Biochemist: How does a nanobody grip a helical surface where greasy side chains lie among acidic and basic ones? It has to cover the hydrophobic patches without burying unpaired charges. Our target is a winged helix-turn-helix transcriptional regulator from Hyphomicrobiales.

Target sequence: MPGRSKATTKLRRAQAEPAAPDDVDEAPPAALDMGPLSGLVGYVLRRAQLSVFDDFIKCFAPLGLRPAQFSALVLIDANPGRSQREIAAALGIQRPNFVAMMDQFERRGLARRLRSDTDRRTHALVLTDDGKRLLGEAETVVAVHEARVTARLGAKGRDALLNLLARL

Starting nanobody: EVQLLESGGGLVQPGGSLRLSCAASGRSISDLVMAWFRQAPGKERELVSEITFQGYTKYADSVKGRFTISRDNSKNTLYLQMNSLKPEDTAVYYCNAEDVSWTSNDQYWGQGTLVTVSS

Backbone model:
């Protein structure tokens, strides 16, 4: 599995080529008629989800975290000492995938799997100090992300949206 | 499950250009984060470039301004245009697809295509 380190995400601004001389087309492109698609909840949700996740991925790239990893760190921190089975089930993540995620967390020094005193075949999950520190940074980043992607809704609009989505 | 097949590698002189392609099958790439990685002899595999669902791109410092990642969802294909190639770009280039969600961190890899930049 390839490593994604902060060093590999350090950056220089992308250099753009100058505009080509044939950019003289001044006509705006015609908008497509979306027909009934903009009235379908599934279609609208899918487009919204992809847009929101694009922003999340961009914002979290410096931390080396994807949405599923962020979710796992949150739950481990809130529920220290729970087993891999319990946390994976709560998140809906297949257990082998969650075990692989924990391997990555341990390699990065973010979490530990401690042997259970009552069942040697299970492990109790905890975050390290570094893991708690990274989660604190991530919570700040997610707050900015949430504010940005919901800015046009306002605070009441955001709350109403969450309530409506929960009723589906 | 996603199957990825790279093509377009080869031998090229310094300063030359190549265009790599990655044909995906089994699943649409439209909701996958796509990437190119490379591994030079004796080195660790490293990220070259990544492109998200709606086209945000990220590049390794060593390739910025020279390489361009793009995707064509209608052809289910990822591309890497490599210009101004240097001997340091010699590596096996791998296509990568990542299923990013709240419940998945699955990654899929191609077999790789060799790029050799030699005078």
């Amino acid at each position: 599995m390839p490593g994604r380190s902060k060093a590999t995400t350090k950056l220089r601004r992308a250099q753009a080529e100058p505009a080509a001389p044939d950019d003289v087309d001044e006509a705006p492109p015609a908008a497509l008629d979306m027909g009934p698609l903009s009235g379908l909840v599934g279609y609208v949700l899918r487009r919204a989800q992809l847009s929101v996740f694009d922003d999340f991925i961009k914002c979290f790239a410096p931390l080396g975290l994807r949405p599923a990893q962020f979710s796992a760190l949150v739950l481990i921190d809130a529920n220290p000492g729970r087993s891999q089975r319990e946390i994976a089930a709560a998140l809906g993540i297949q257990r082998p995938n969650f075990v692989a995620m924990m391997d990555q967390f341990e390699r990065r020094g973010l979490a530990r799997r401690l042997r259970s005193d009552t069942d040697r075949r299970t492990h109790a999950l905890v975050l390290t100090d570094d893991g708690k520190r990274l989660l604190g940074e991530a919570e700040t980043v997610v707050a900015v992300h949430e504010a940005r992607v919901t800015a046009r809704l306002g605070a009441k609009g955001r709350d109403a949206l969450l309530n409506l989505l929960a009723r589906l | 499950e996603v199957q990825l097949l790279e093509s377009g590698g080869g031998l090229v002189q310094p300063g030359g250009s190549l265009r790599l392609s990655c044909a995906a099958s089994g699943r649409s790439i439209s909701d996958l984060v796509m990437a190119w990685f490379r591994q030079a002899p004796g080195k660790e595999r490293e990220l070259v470039s990544e492109i998200t669902f709606q086209g945000y791109t990220k590049y390794a410092d060593s390739v910025k301004g020279r390489f361009t990642i793009s995707r064509d969802n209608s052809k289910n294909t990822l591309y890497l245009q490599m210009n101004s190639l240097k001997p340091e770009d010699t590596a096996v280039y791998y296509c990568n697809a990542e299923d990013v969600s709240w419940t998945s961190n699955d990654q899929y890899w191609g077999q790789g295509t060799l790029v050799t930049v030699s005078s």

Structural biologist: All structures and outcomes here are model predictions, plausible but unmeasured. Numbering runs sequentially along each chain, without an antibody scheme. Each variant is compared with the baseline, the best design so far.

Biochemist: What happens with F to A at position 53 in CDR2 and W to L at position 102 in CDR3?

Structural biologist: A large predicted loss. The binder's F53 originally rests against target L50, F53, D54 and I57, and its W102 against target F53, F56, P67 and F70. The variant cannot be placed reliably, perhaps because smaller side chains leave this hydrophobic surface uncovered.

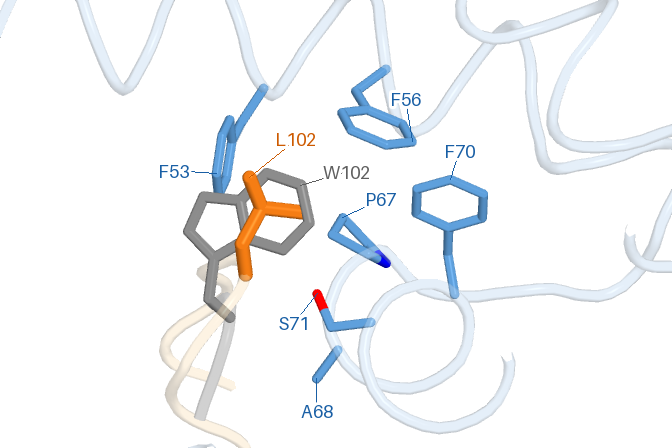
W to L at position 102, with the old side chain gray, the new one orange and target residues, including F53, F56 and P67, blue. Only one of the repeated predictions is pictured each time, with dashes for its possible hydrogen bonds; the text goes by what most predictions agree on, which may be fewer bonds.

Biochemist: And E to Q at position 50 with T to R at position 52, in CDR2?

Structural biologist: Predicted binding is reduced. In the baseline, E50 forms a salt bridge with target R66, and T52 hydrogen-bonds to target D54. The variant's placement is uncertain, but neutral glutamine cannot form that bridge.

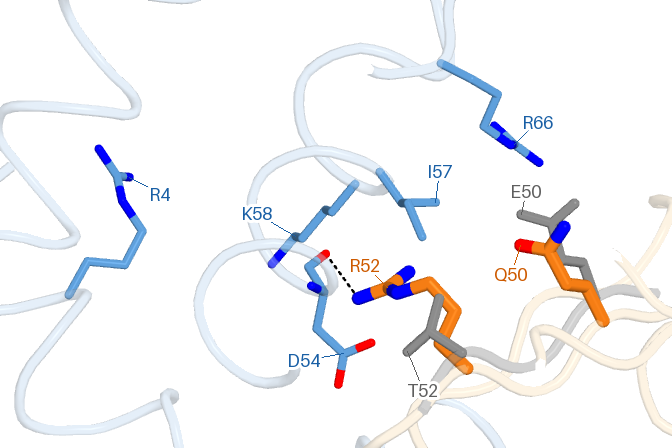
T to R at position 52 and E to Q at position 50, near target D54 and R66.

Biochemist: What about F to P at position 53, Y to A at position 56 in CDR2, and W to F at position 102?

Structural biologist: This underperforms in silico, with no dependable pose. Binder Y56 normally lies against target K58, and alanine lacks that reach. Proline also has no backbone NH, so it may forfeit position 53's hydrogen bond to target D54.

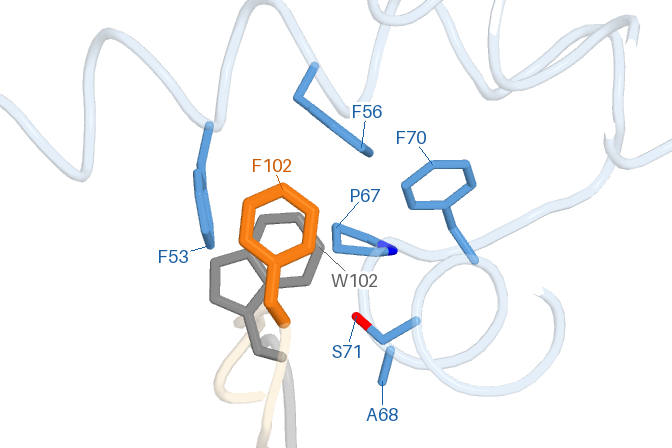
W to F at position 102, beside target F53, F56 and P67.

Biochemist: Suppose we take D to W at position 31 in CDR1 and F to L at position 53.

Structural biologist: It is a much poorer predicted binder, and its position is unresolved. Tryptophan cannot replace D31's salt bridge to target R46, and leucine offers target L50 and I57 no ring. Either could matter.

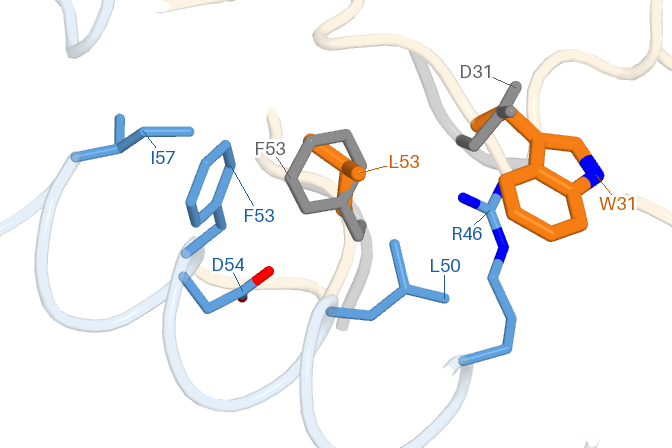
F to L at position 53 and D to W at position 31, laid onto the earlier pose near target R46, L50 and F53.

Biochemist: How about V to K at position 33 in CDR1, Y to L at position 56, and E to I at position 98 in CDR3?

Structural biologist: Far less likely to bind, by the model, which finds no convincing arrangement. Binder V33 grazes target I57 and R66, while E98 pairs with that arginine. Adding a positive charge while removing a negative one plausibly repels it, and the ring against target K58 goes too.

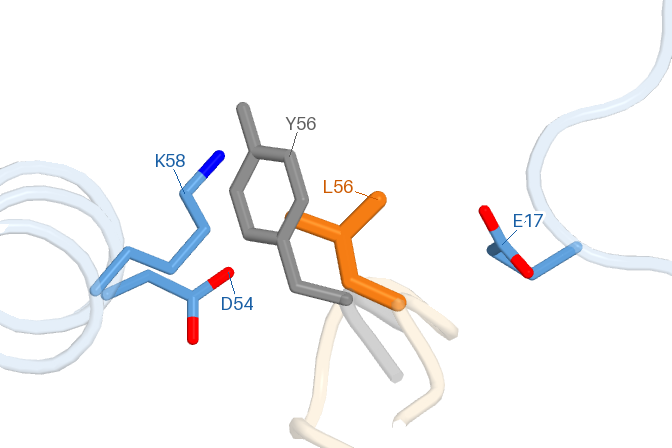
Y to L at position 56, near target D54 and K58.

Biochemist: Then K to R at position 58 in CDR2, with T to N at position 103 in CDR3?

Structural biologist: A predicted gain, and this becomes the baseline. Binder R58 settles against target A61, which lysine only brushed, despite lying near the like-charged target R66. N103 trades threonine's contact with target L91 for glancing ones around it. The pose shifts, bringing binder N105 against target R66, so the credit is hard to assign.

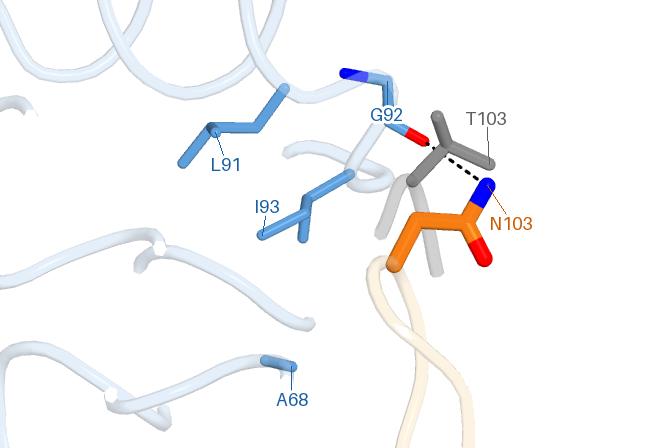
T to N at position 103, beside target L91, G92 and I93.

Biochemist: What of T to H at position 52 and W to F at position 102?

Structural biologist: The variant underperforms in silico. H52 still meets target I57 but loses threonine's hydrogen bond to target D54, a possible cause. F102 keeps tryptophan's hydrophobic partners and adds a backbone hydrogen bond to target S71, while binder N105 moves from target R66 to M101.

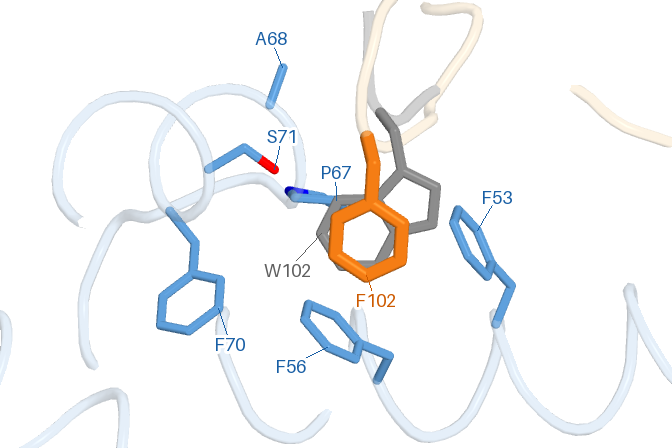
W to F at position 102, among target F53, F56, P67 and S71.

Biochemist: Consider S to D at position 30 in CDR1, with Y to W at position 56 and T to V at position 57 in CDR2.

Structural biologist: Predicted binding is improved, and all three carry forward. Binder W56 spans target K58 and A61, where tyrosine covered only K58, though binder N105 leaves target R66. Positions 30 and 57 make no lasting contact before or after, so the broader ring is a likely but unisolated explanation.

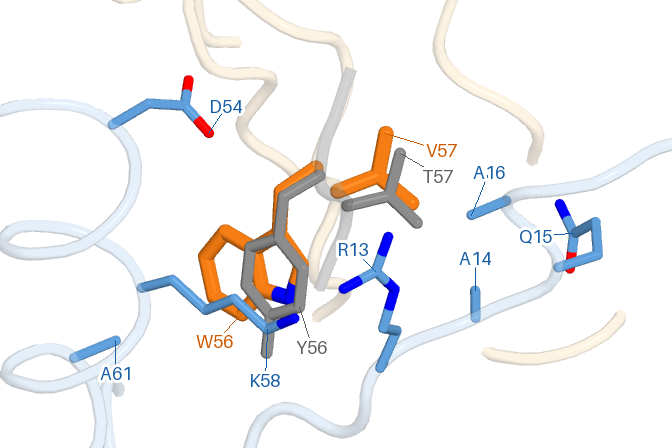
Y to W at position 56 and T to V at position 57, near target K58 and A61.

Biochemist: And Y to W at position 59 in CDR2, with E to D at position 98 and N to D at position 105 in CDR3?

Structural biologist: Predicted binding is sharply reduced. Position 59 stays off the target. Both aspartates form salt bridges with target R66, but the pose shifts and binder E50 loses its own. The placement of the acids may matter more than their number.

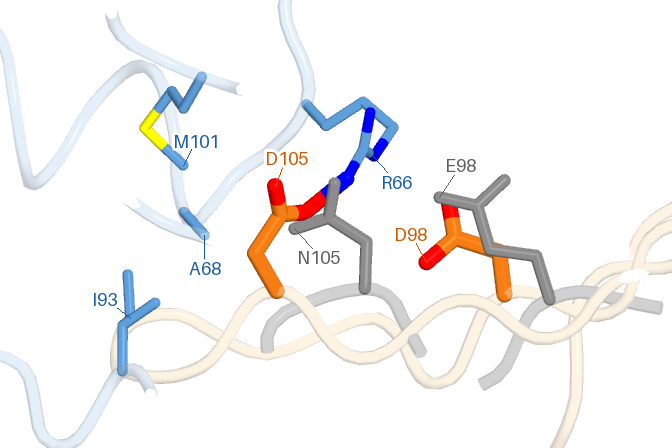
N to D at position 105 and E to D at position 98, around target R66 and M101.

Biochemist: What comes of F to Y at position 53 and N to V at position 103?

Structural biologist: It outperforms in silico and becomes the baseline. Binder Y53 keeps phenylalanine's contacts. V103 nestles against target G92 and I93, which asparagine only skimmed, and this nonpolar loop plausibly suits valine. Binder N105 also regains target R66, while W102 exchanges target F56 for S71.

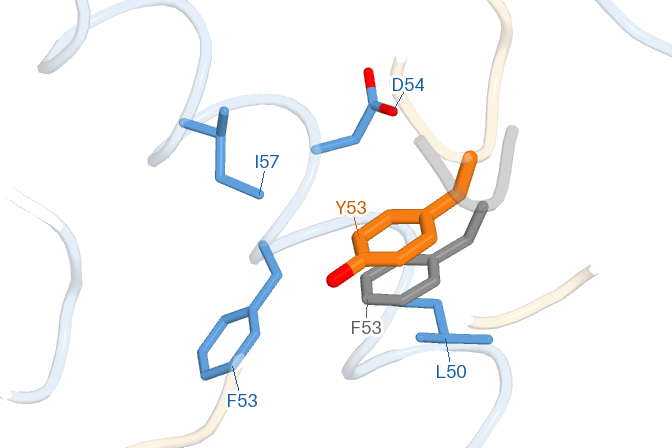
F to Y at position 53, against target L50, F53, D54 and I57.

Biochemist: How about E to D at position 50, W to K at position 102 and N to S at position 105?

Structural biologist: A large predicted loss, without a trustworthy pose. The shorter side chains at 50 and 105 may fall short of target R66, and lysine brings a charge where tryptophan covered target F53 and P67.

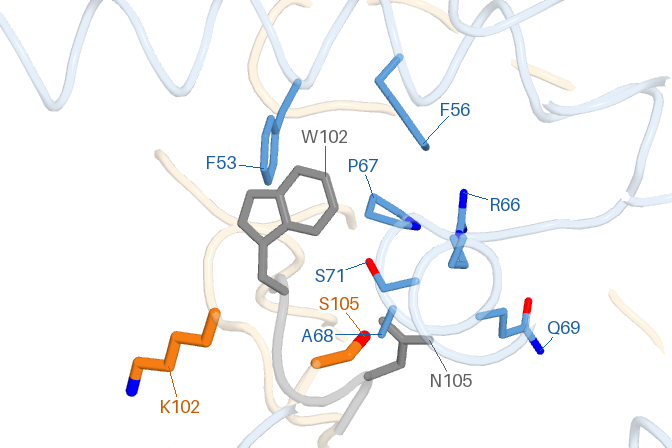
W to K at position 102 and N to S at position 105, near target F53, R66 and P67.

Biochemist: Within CDR3, what about S to Y at position 101, V to G at position 103 and S to R at position 104?

Structural biologist: Much less likely to bind, by the model. Y101 and R104 only graze the target, like the serines before them. G103 gains a backbone hydrogen bond to target I93 but gives up valine's packing and may loosen the loop. Binder N105 also loses target R66.

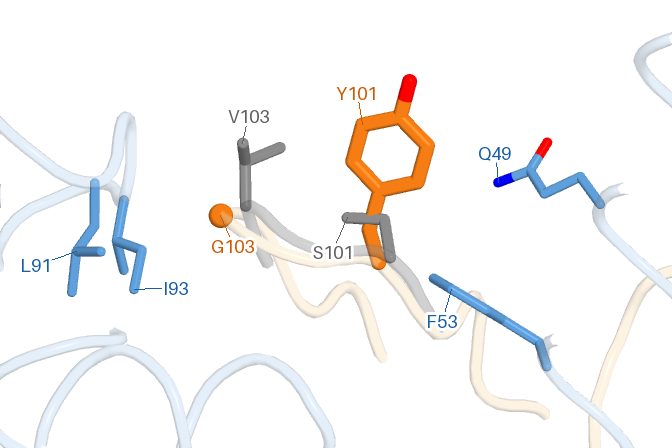
V to G at position 103 and S to Y at position 101, with the old binder laid onto the new pose near target F53 and I93.

Biochemist: Take S to R at position 28 in CDR1, Y to F at position 53 and R to G at position 58.

Structural biologist: This underperforms badly in silico and adopts a different pose. Position 28 remains out of contact, and binder F53 keeps tyrosine's contacts. G58 loses target A61, and since phenylalanine served in earlier baselines, I suspect the missing arginine.

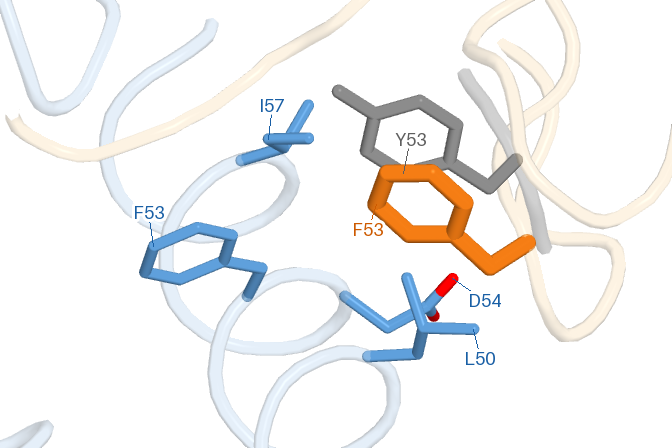
Y to F at position 53, beside target L50, F53, D54 and I57.

Biochemist: And Y to W at position 53, Q to Y at position 54 in CDR2, and S to Y at position 104?

Structural biologist: It is a far poorer predicted binder. Positions 53 and 54 both lose their backbone hydrogen bonds to target D54, and Y54 lacks glutamine's bond to target S51. W53 gains one to target L50's backbone, while position 104 stays peripheral. The bulkier rings may pull CDR2 out of register.

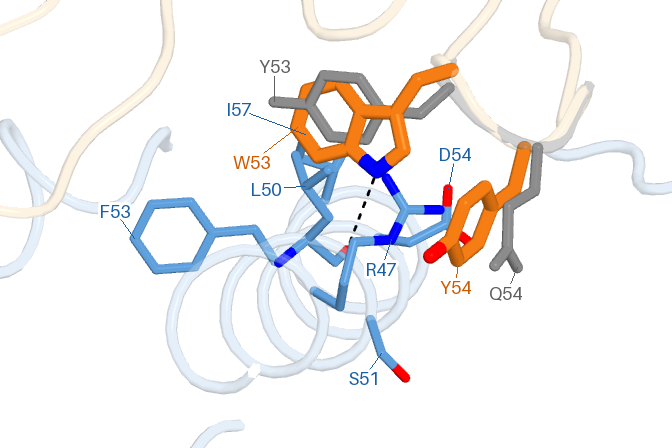
Y to W at position 53 and Q to Y at position 54, with the old binder laid onto the new pose near target L50, S51 and D54.

Biochemist: What about Y to M at position 53 with S to Q at position 101?

Structural biologist: Predicted binding is greatly reduced. M53 retains target F53, I57 and the backbone bond to D54, but loses L50. Q101 gains a hydrogen bond to target Q49, yet binder Q54 loses its bond to target S51 and V100 leaves target F53. A flexible chain may brace this patch less well than a ring.

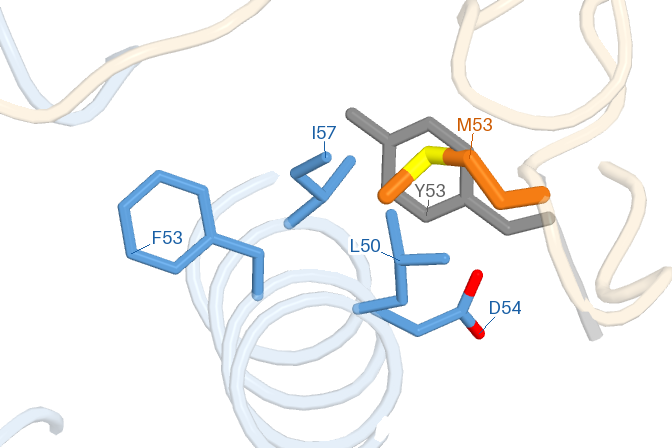
Y to M at position 53, near target L50, F53, D54 and I57.

Biochemist: Which design comes out best overall?

Structural biologist: The one carrying D30, Y53, W56, V57, R58 and V103. It far outperforms the start in silico, with a confidently modelled interface.

Final sequence: EVQLLESGGGLVQPGGSLRLSCAASGRSIDDLVMAWFRQAPGKERELVSEITYQGWVRYADSVKGRFTISRDNSKNTLYLQMNSLKPEDTAVYYCNAEDVSWVSNDQYWGQGTLVTVSS

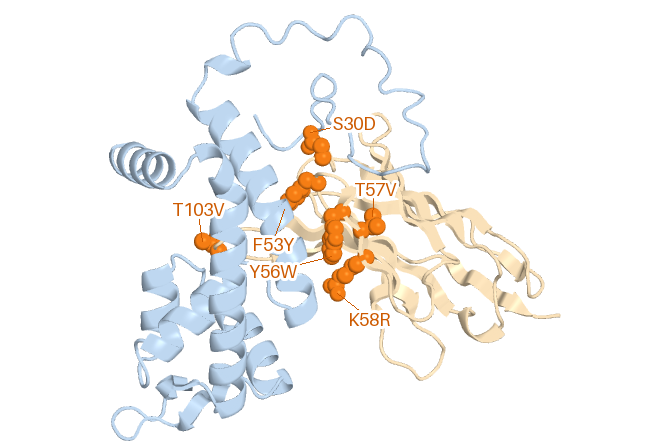
The whole final complex, with the target pale blue, the binder pale orange and side chains that differ from the start as orange spheres.

Biochemist: So what does this target want?

Structural biologist: The predictions favor a hydrophobic core around target F53, I57 and P67, covered by binder tyrosine or phenylalanine at 53, valine at 100 and tryptophan at 102. At the edges, they favor binder W56 and R58 over target A61, and V103 against target G92 and I93. Binder T52 and Q54 supply hydrogen bonds to target D54, D31 pairs with target R46, and E50 and E98 pair with target R66.

They disfavor shrinking the aromatics, crowding positions 52 to 54, shortening or neutralizing those glutamates, and putting glycine at 58 or 103. Because the substitutions come in groups, each preference remains an inference.